# Designing a minibinder against a CheY-like receiver domain

A phenylalanine sits in a loop of our target, flanked by a proline and an aspartate, beside a helix that presents both hydrophobic and acidic side chains. The target is the chemotaxis protein CheY, or a CheY-like receiver domain, from Pseudomonadota.

Target sequence: MFEGSKILVVEDNYLLAEVVCEFVLDCGMEPIGPASGVETGLVYARQAPLDGALLDINLDDRFCFPICAMLAQRSIPFAFLTGYSHLSLIPQAYRHVPLVAKPFDPDELKGVIHNMLDGRRDGPLVRAASSIARLAAVS

Our starting 69-residue minibinder: HLSKEEIEITLYQMAYILYHRDNKGEGEFPPYPGDPNSPFYNPETGEFKIKLSERSKESYRRFLRLIDQ

Predicted structure:
């Protein structure tokens, strides 16, 4: 169901970013980026074909929240993958966003990614109807 | 220019992902922040203290060599 999903990874620790991308690949999905900062993350968030995103909150002493705003504008779901020290700084607008602590449990992160992607879609009936509508629009 | 802590969390995360994959999610992995290498790898003997496939052992060793450069 989520095979081939395009997942943006935003993480300023470049070695960990590579490890997260390998994990995304192991889950059968396609990592996009990774992006190491807010500005490079915004480039992907504006224009890349994306199904979801994993965002570190603290990126080189900046917060990821401009990226969140762009993803929300495009209706792309996202989750935080972050350390514990900055949880109180999450704006109220993003307090509903799923959060996984680093270092992550692989099962927990996989479940968060799947739930994030599933919440983007209302289920098989809605997805089938959307596909029919898309075909009709092209025709 | 990663800090020692950034390297340690990354090594832990790499080992955890490899272990989880090789053991199909079964078994316990040592909690963080234990000694990042001591719970699962002995650099003096090259021995792993956790159950990994030979392919995963090679992946971890290659990753270690990249960090040391």
């Amino acid at each position: 169901m989520f095979e081939g999903s395009k997942i943006l990874v935003v993480e300023d620790n470049y070695l960990l970013a590579e490890v997260v991308c390998e994990f995304v690949l192991d889950c059968g999905m396609e990592p996009i980026g990774p992006a190491s900062g807010v500005e490079t993350g915004l480039v992907y968030a504006r224009q890349a074909p994306l199904d979801g995103a994993l965002l570190d909150i603290n990126l080189d002493d900046r917060f990821c929240f401009p990226i969140c705003a762009m993803l929300a504008q495009r209706s792309i779901p996202f989750a935080f993958l972050t350390g514990y020290s900055h949880l109180s700084l999450i704006p109220q607008a993003y307090r509903h966003v799923p959060l996984v602590a680093k270092p992550f449990d692989p099962d927990e992160l996989k479940g968060v990614i799947h739930n994030m992607l599933d919440g983007r879609r209302d289920g098989p009936l809605v997805r089938a109807a959307s596909s029919i509508a898309r075909l009709a629009a092209v025709s | 220019h990663l800090s020692k802590e950034e390297i340690e969390i990354t090594l832990y995360q790499m080992a955890y992902i490899l272990y989880h994959r090789d053991n199909k999610g079964e078994g316990e992995f040592p909690p963080y922040p234990g000694d990042p290498n001591s719970p699962f790898y002995n650099p003096e003997t090259g021995e792993f203290k956790i159950k990994l496939s030979e392919r995963s052992k090679e992946s971890y060793r290659r990753f270690l060599r990249l960090i040391d450069q």

All the structures and binding changes here come from a computational model, and none is measured.

The binder's first helix runs across target Leu15, Leu16, Val19 and Phe23 and along the loop holding that phenylalanine, Phe104. Its third helix also covers target Leu15 and Val19. Each round mutates the current lead, beginning with this design.

## Round 1: E6V+T10Q

This pair is predicted to weaken binding sharply. In the lead, binder Glu6 lies near the like-charged target Asp12, while binder Thr10 hydrogen-bonds to target Asn13 and rests on Leu15 and Leu16. The variant cannot be placed reliably, so crowding by the longer glutamine is only a guess.

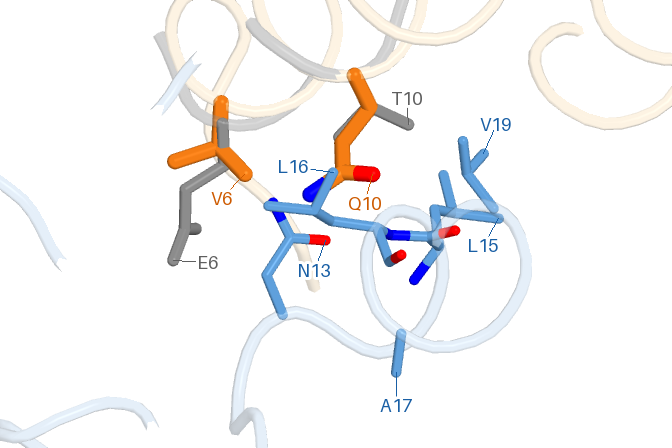
E6V+T10Q laid onto the earlier pose near target Asn13, Leu15 and Leu16, with old side chains gray, new ones orange and target residues blue. These views use one predicted model apiece and draw its polar contacts as dashes; the discussion ignores those that don't recur across predictions.

## Round 2: Q13Y+Y32Q+F63L

Together these are predicted to impair binding severely, leaving no trustworthy pose. Binder Gln13 normally nestles among target Leu16, Val19, Pro103 and Phe104, hydrogen-bonding to the Phe104 backbone. Binder Tyr32 covers target Pro103, and binder Phe63 covers target Leu15 and Val19. With all three changed, we cannot assign blame.

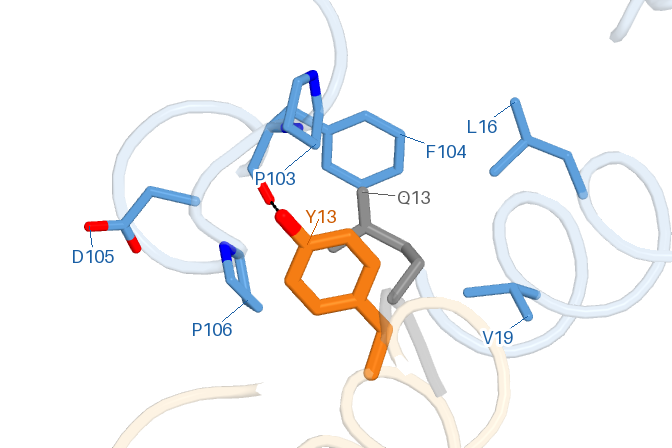
Q13Y beside target Leu16, Val19, Pro103 and Phe104.

## Round 3: T10L

Leucine here is predicted to weaken binding. It keeps threonine's contacts with target Leu15 and Leu16, without the hydrogen bond to Asn13. Binder Tyr12 also loses target Pro103, and binder Gln13 loses target Leu16, suggesting that the extra bulk disturbs how the helix sits.

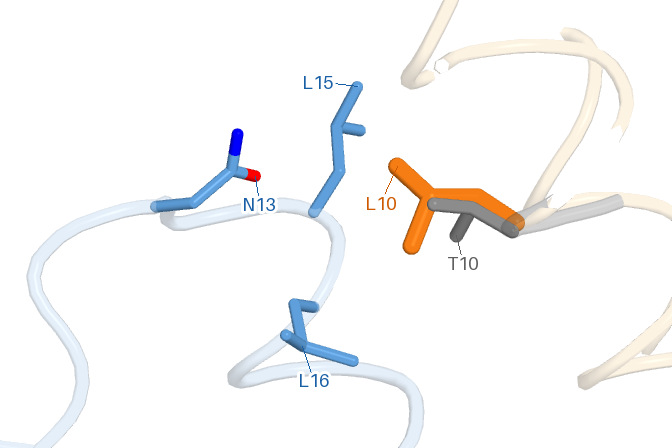
T10L near target Asn13, Leu15 and Leu16, with the old binder laid onto the new pose.

## Round 4: Q13Y

On its own, this mutation is predicted to weaken binding greatly. No dependable pose emerges, but an aromatic ring probably cannot reproduce glutamine's fit and its hydrogen bond to the backbone of target Phe104.

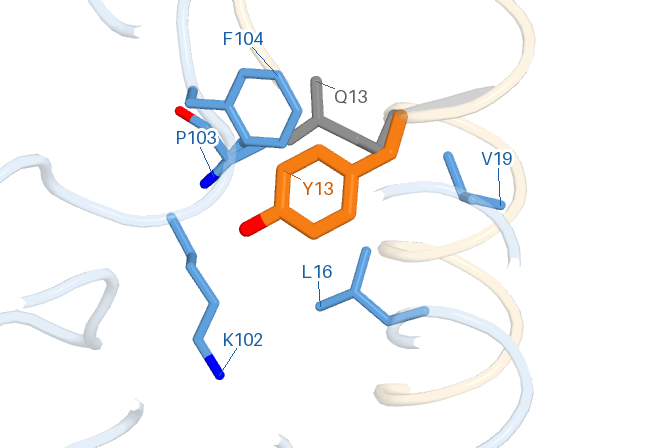
Q13Y laid onto the earlier pose, among target Leu16, Val19, Pro103 and Phe104.

## Round 5: T10Y+I67F

These two aromatics are predicted to impair binding badly. Binder Thr10 and Ile67 both touch target Leu15, from the first and third helices. Enlarging both may overfill that space, though the variant's placement is too uncertain to tell.

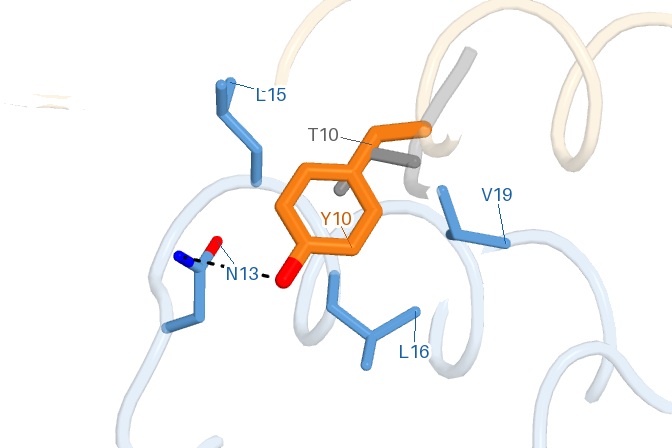
T10Y beside target Asn13, Leu15, Leu16 and Val19.

## Round 6: S59R

Arginine is predicted to strengthen binding. Binder Ser59, on the third helix, has no lasting target contact, whereas the long, positive arginine reaches target Glu22 and forms a salt bridge. That pairing plausibly explains the gain, and S59R joins the current lead.

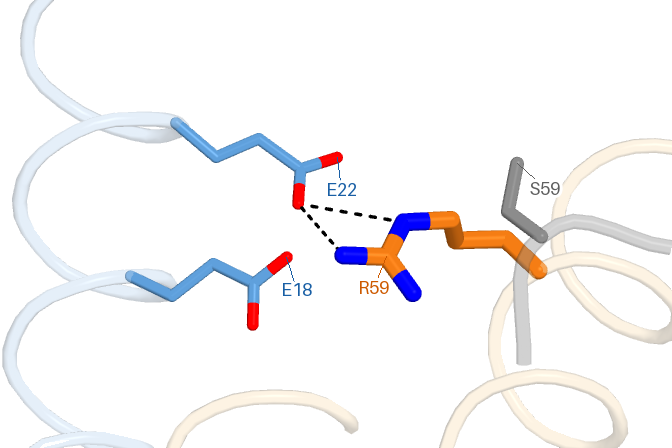
S59R with target Glu18 and Glu22.

## Round 7: P39R

This mutation is predicted to improve binding, and we carry it forward. Neither proline nor arginine at this second-helix position steadily touches the target, and binder Glu6 loses its backbone hydrogen bond with target Asn13. The contacts do not explain the gain.

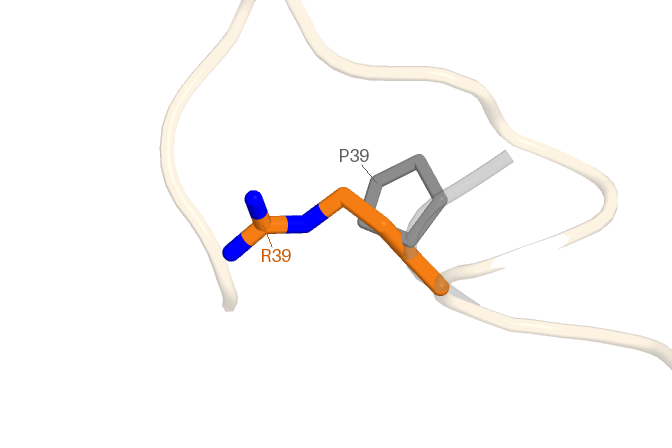
P39R, with no target residue near enough to draw.

## Round 8: E6Q+Q13H+H20L

The combination is predicted to weaken binding drastically, with no reliable pose. Binder Glu6 only grazes target Asn13, but binder Gln13 and His20 hydrogen-bond to target Phe104 and Asp107, respectively. Histidine has a different geometry from glutamine, and leucine's side chain cannot hydrogen-bond, so either loss could matter.

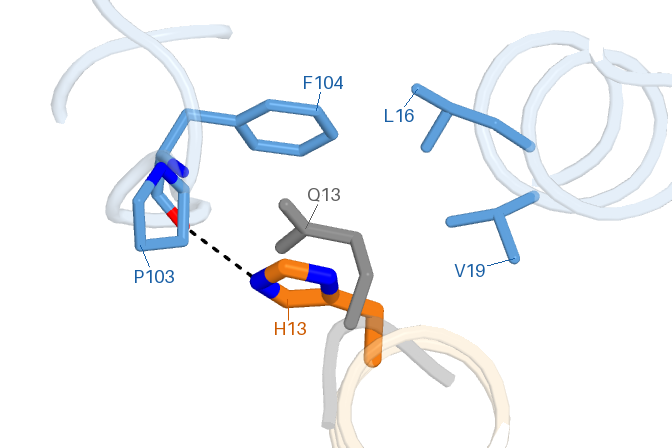
Q13H among target Leu16, Val19, Pro103 and Phe104.

## Round 9: E6A+T10A

The two alanines are predicted to strengthen binding, and both enter the current lead. Binder Ala6 regains the backbone hydrogen bond with target Asn13. Binder Ala10 gives up threonine's hydrogen bond but still meets target Leu15 and Leu16, and binder Phe63 now touches target Glu18. A preference for small size fits every substitution at binder position 10, although removing Glu6's charge may also help.

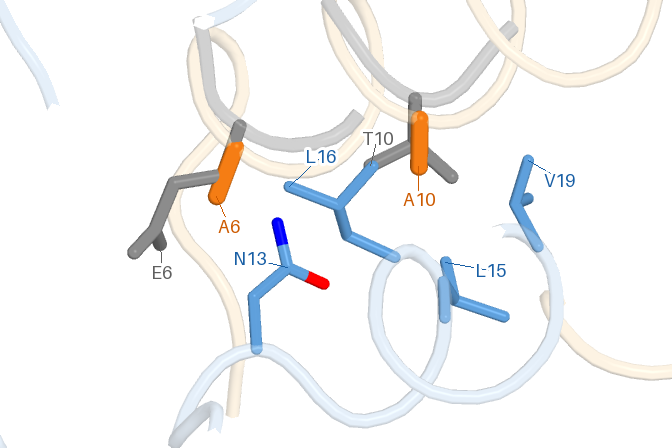
E6A+T10A near target Asn13, Leu15 and Leu16.

## Round 10: M14R+I17E

Here the mutations are predicted to impair binding heavily. Binder Arg14 keeps methionine's contact with target Val19 and bridges to Glu22, but binder Arg21 and Arg59 lose salt bridges to target Glu22 and Glu18, respectively. Binder Glu17 retains target Val19 and Phe23 while losing isoleucine's contacts with Glu22 and Phe104. A carboxylate probably suits this acid-rimmed hydrophobic patch poorly.

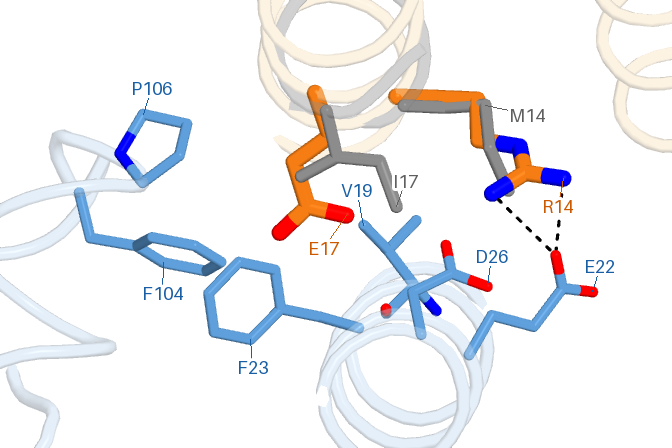
M14R+I17E facing target Val19, Glu22, Phe23 and Phe104.

## Round 11: I7A+L18N

This pair is predicted to weaken binding. Binder Ile7 just brushes target Leu15, and alanine loses that touch. Binder position 18 skims target Glu22 as either residue. Such marginal contacts explain little, though asparagine is generally a poor helix former.

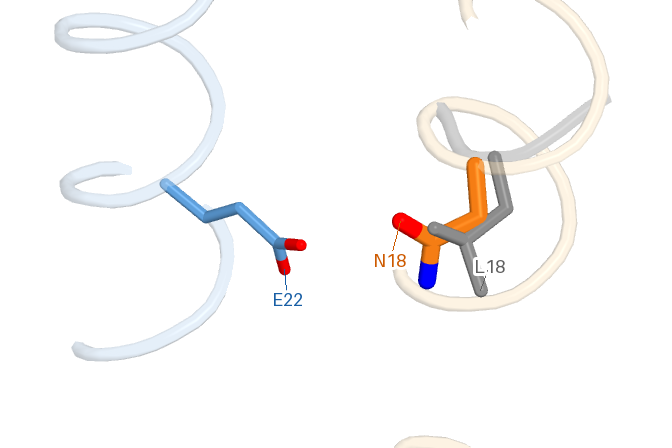
L18N next to target Glu22.

## Round 12: I9M

Methionine is predicted to leave binding essentially unchanged. Like isoleucine, it lies against target Lys102 and Pro103, apparently doing the same hydrophobic job. Binder Ile7 gains packing against target Leu15, but the current lead keeps Ile9.

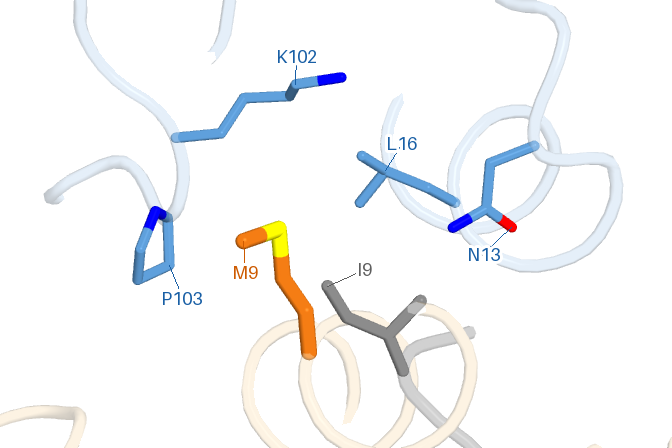
I9M beside target Lys102 and Pro103.

## Round 13: A6Q+Y16R+I67A

This trio is predicted to improve binding and becomes the current lead. Binder Arg16 preserves tyrosine's packing against target Asp105 and Pro106 and adds a salt bridge to Asp105. Binder Gln6 keeps the backbone hydrogen bond with target Asn13 and adds packing there, while binder Ala67 still reaches target Leu15. The new charge pair is an attractive explanation, but no variant isolates it.

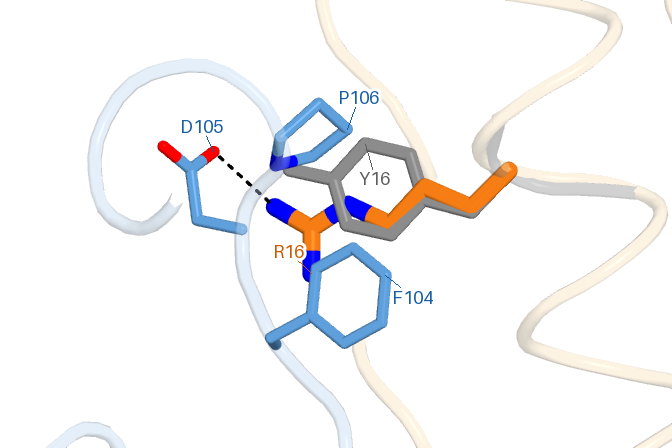
Y16R with target Phe104, Asp105 and Pro106.

## Round 14: L2E+M14H

These mutations are predicted to impair binding. In the binder's opening loop, Glu2 trades leucine's contact with target Asn13 for packing and a backbone hydrogen bond at target Tyr14. Binder His14 hydrogen-bonds to target Glu22, where methionine packs in the lead. Meanwhile binder Arg59 and Phe63 both lose target Glu18, and Arg59 stops packing against target Glu22. Those losses may outweigh the new bonds.

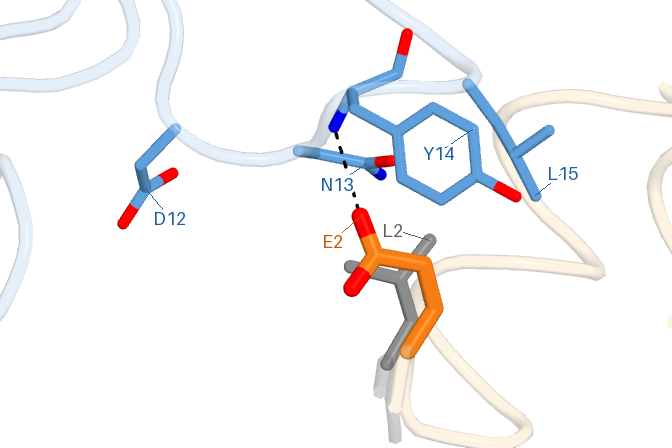
L2E near target Asn13, Tyr14 and Leu15.

## Round 15: Q13L+R21Q+L66P

The set is predicted to weaken binding by a wide margin. Binder Leu13 loses the hydrogen bond to target Phe104 and the contacts with Leu16 and Val19. Binder Gln21 forfeits arginine's salt bridges to target Glu22 and Asp26. Binder Pro66 loses target Leu15 and may distort the third helix. Any of these could contribute.

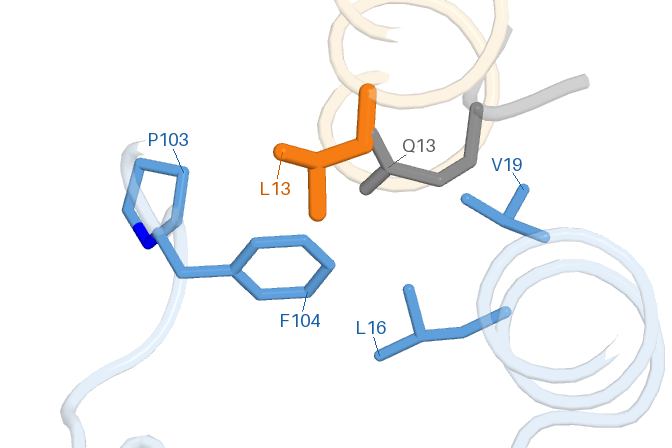
Q13L among target Leu16, Val19, Pro103 and Phe104.

## Round 16: R21Q+L66W+A67L

Together, these are predicted to impair binding. Binder Trp66 spreads from target Leu15 onto Tyr14 and Glu18, and binder Leu67 stays on target Leu15. However, binder Gln21 replaces two salt bridges with a hydrogen bond to target Asp26, and binder Met14 and Ile17 lose some packing. Added contact at the edge apparently fails to compensate.

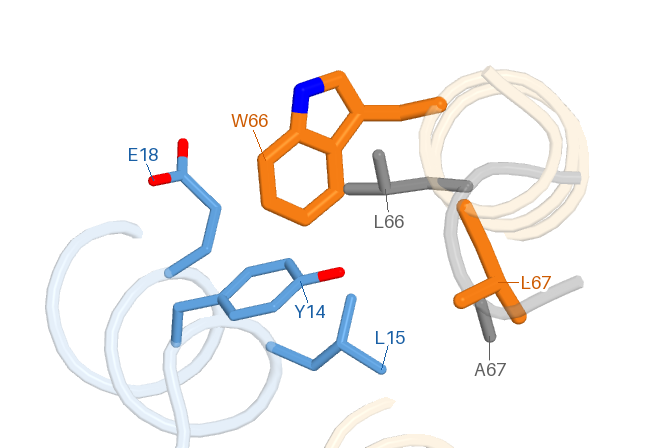
L66W+A67L beside target Tyr14, Leu15 and Glu18.

## Round 17: I9V+I17K

This variant is predicted to weaken binding. The shorter binder Val9 no longer holds target Lys102 and Pro103. Binder Lys17 bridges to target Glu22 and Asp26 but abandons Val19 and Phe104, while binder Arg21 loses its bridge to target Glu22. The lysine may be giving up hydrophobic packing to compete for acids that are already paired.

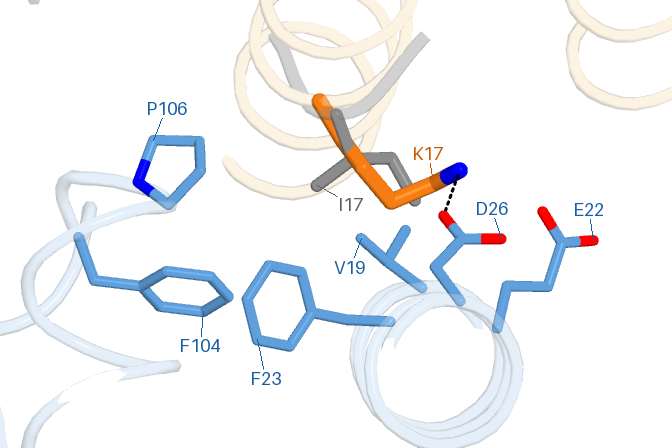
I17K with target Val19, Glu22, Phe23, Asp26 and Phe104.

## E6Q+T10A+Y16R+P39R+S59R+I67A

The best design overall is the lead from round 13, whose six mutations are together predicted to strengthen binding greatly over the start.

Its sequence: HLSKEQIEIALYQMARILYHRDNKGEGEFPPYPGDPNSRFYNPETGEFKIKLSERSKERYRRFLRLADQ

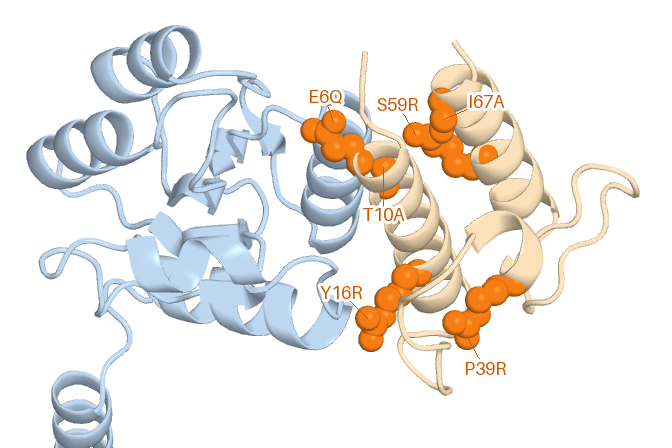
The whole final complex, with the target pale blue, the binder pale orange and side chains that differ from the start as orange spheres.

So what does this target want? At the centre, the predictions favor binder Gln13, hydrogen-bonded to the backbone of target Phe104. Every variant replacing it fares far worse, though only tyrosine is tested alone. Around it they favor hydrophobic binder residues: isoleucine or methionine at 9 against target Pro103, Met14 and Ile17 over target Val19, and Phe63 and Leu66 on target Leu15. Binder position 10 appears to need a small side chain.

Along the acidic rim, they favor binder Arg16 facing target Asp105, binder His20 bonding to target Asp107, and binder Arg21 and Arg59 sharing target Glu18, Glu22 and Asp26. Of these, only Arg59 is tested alone. The designs that fare worse suggest avoiding bulk at binder position 10, charge at 17, loss of the arginine at 21, and new polar contacts that displace existing ones.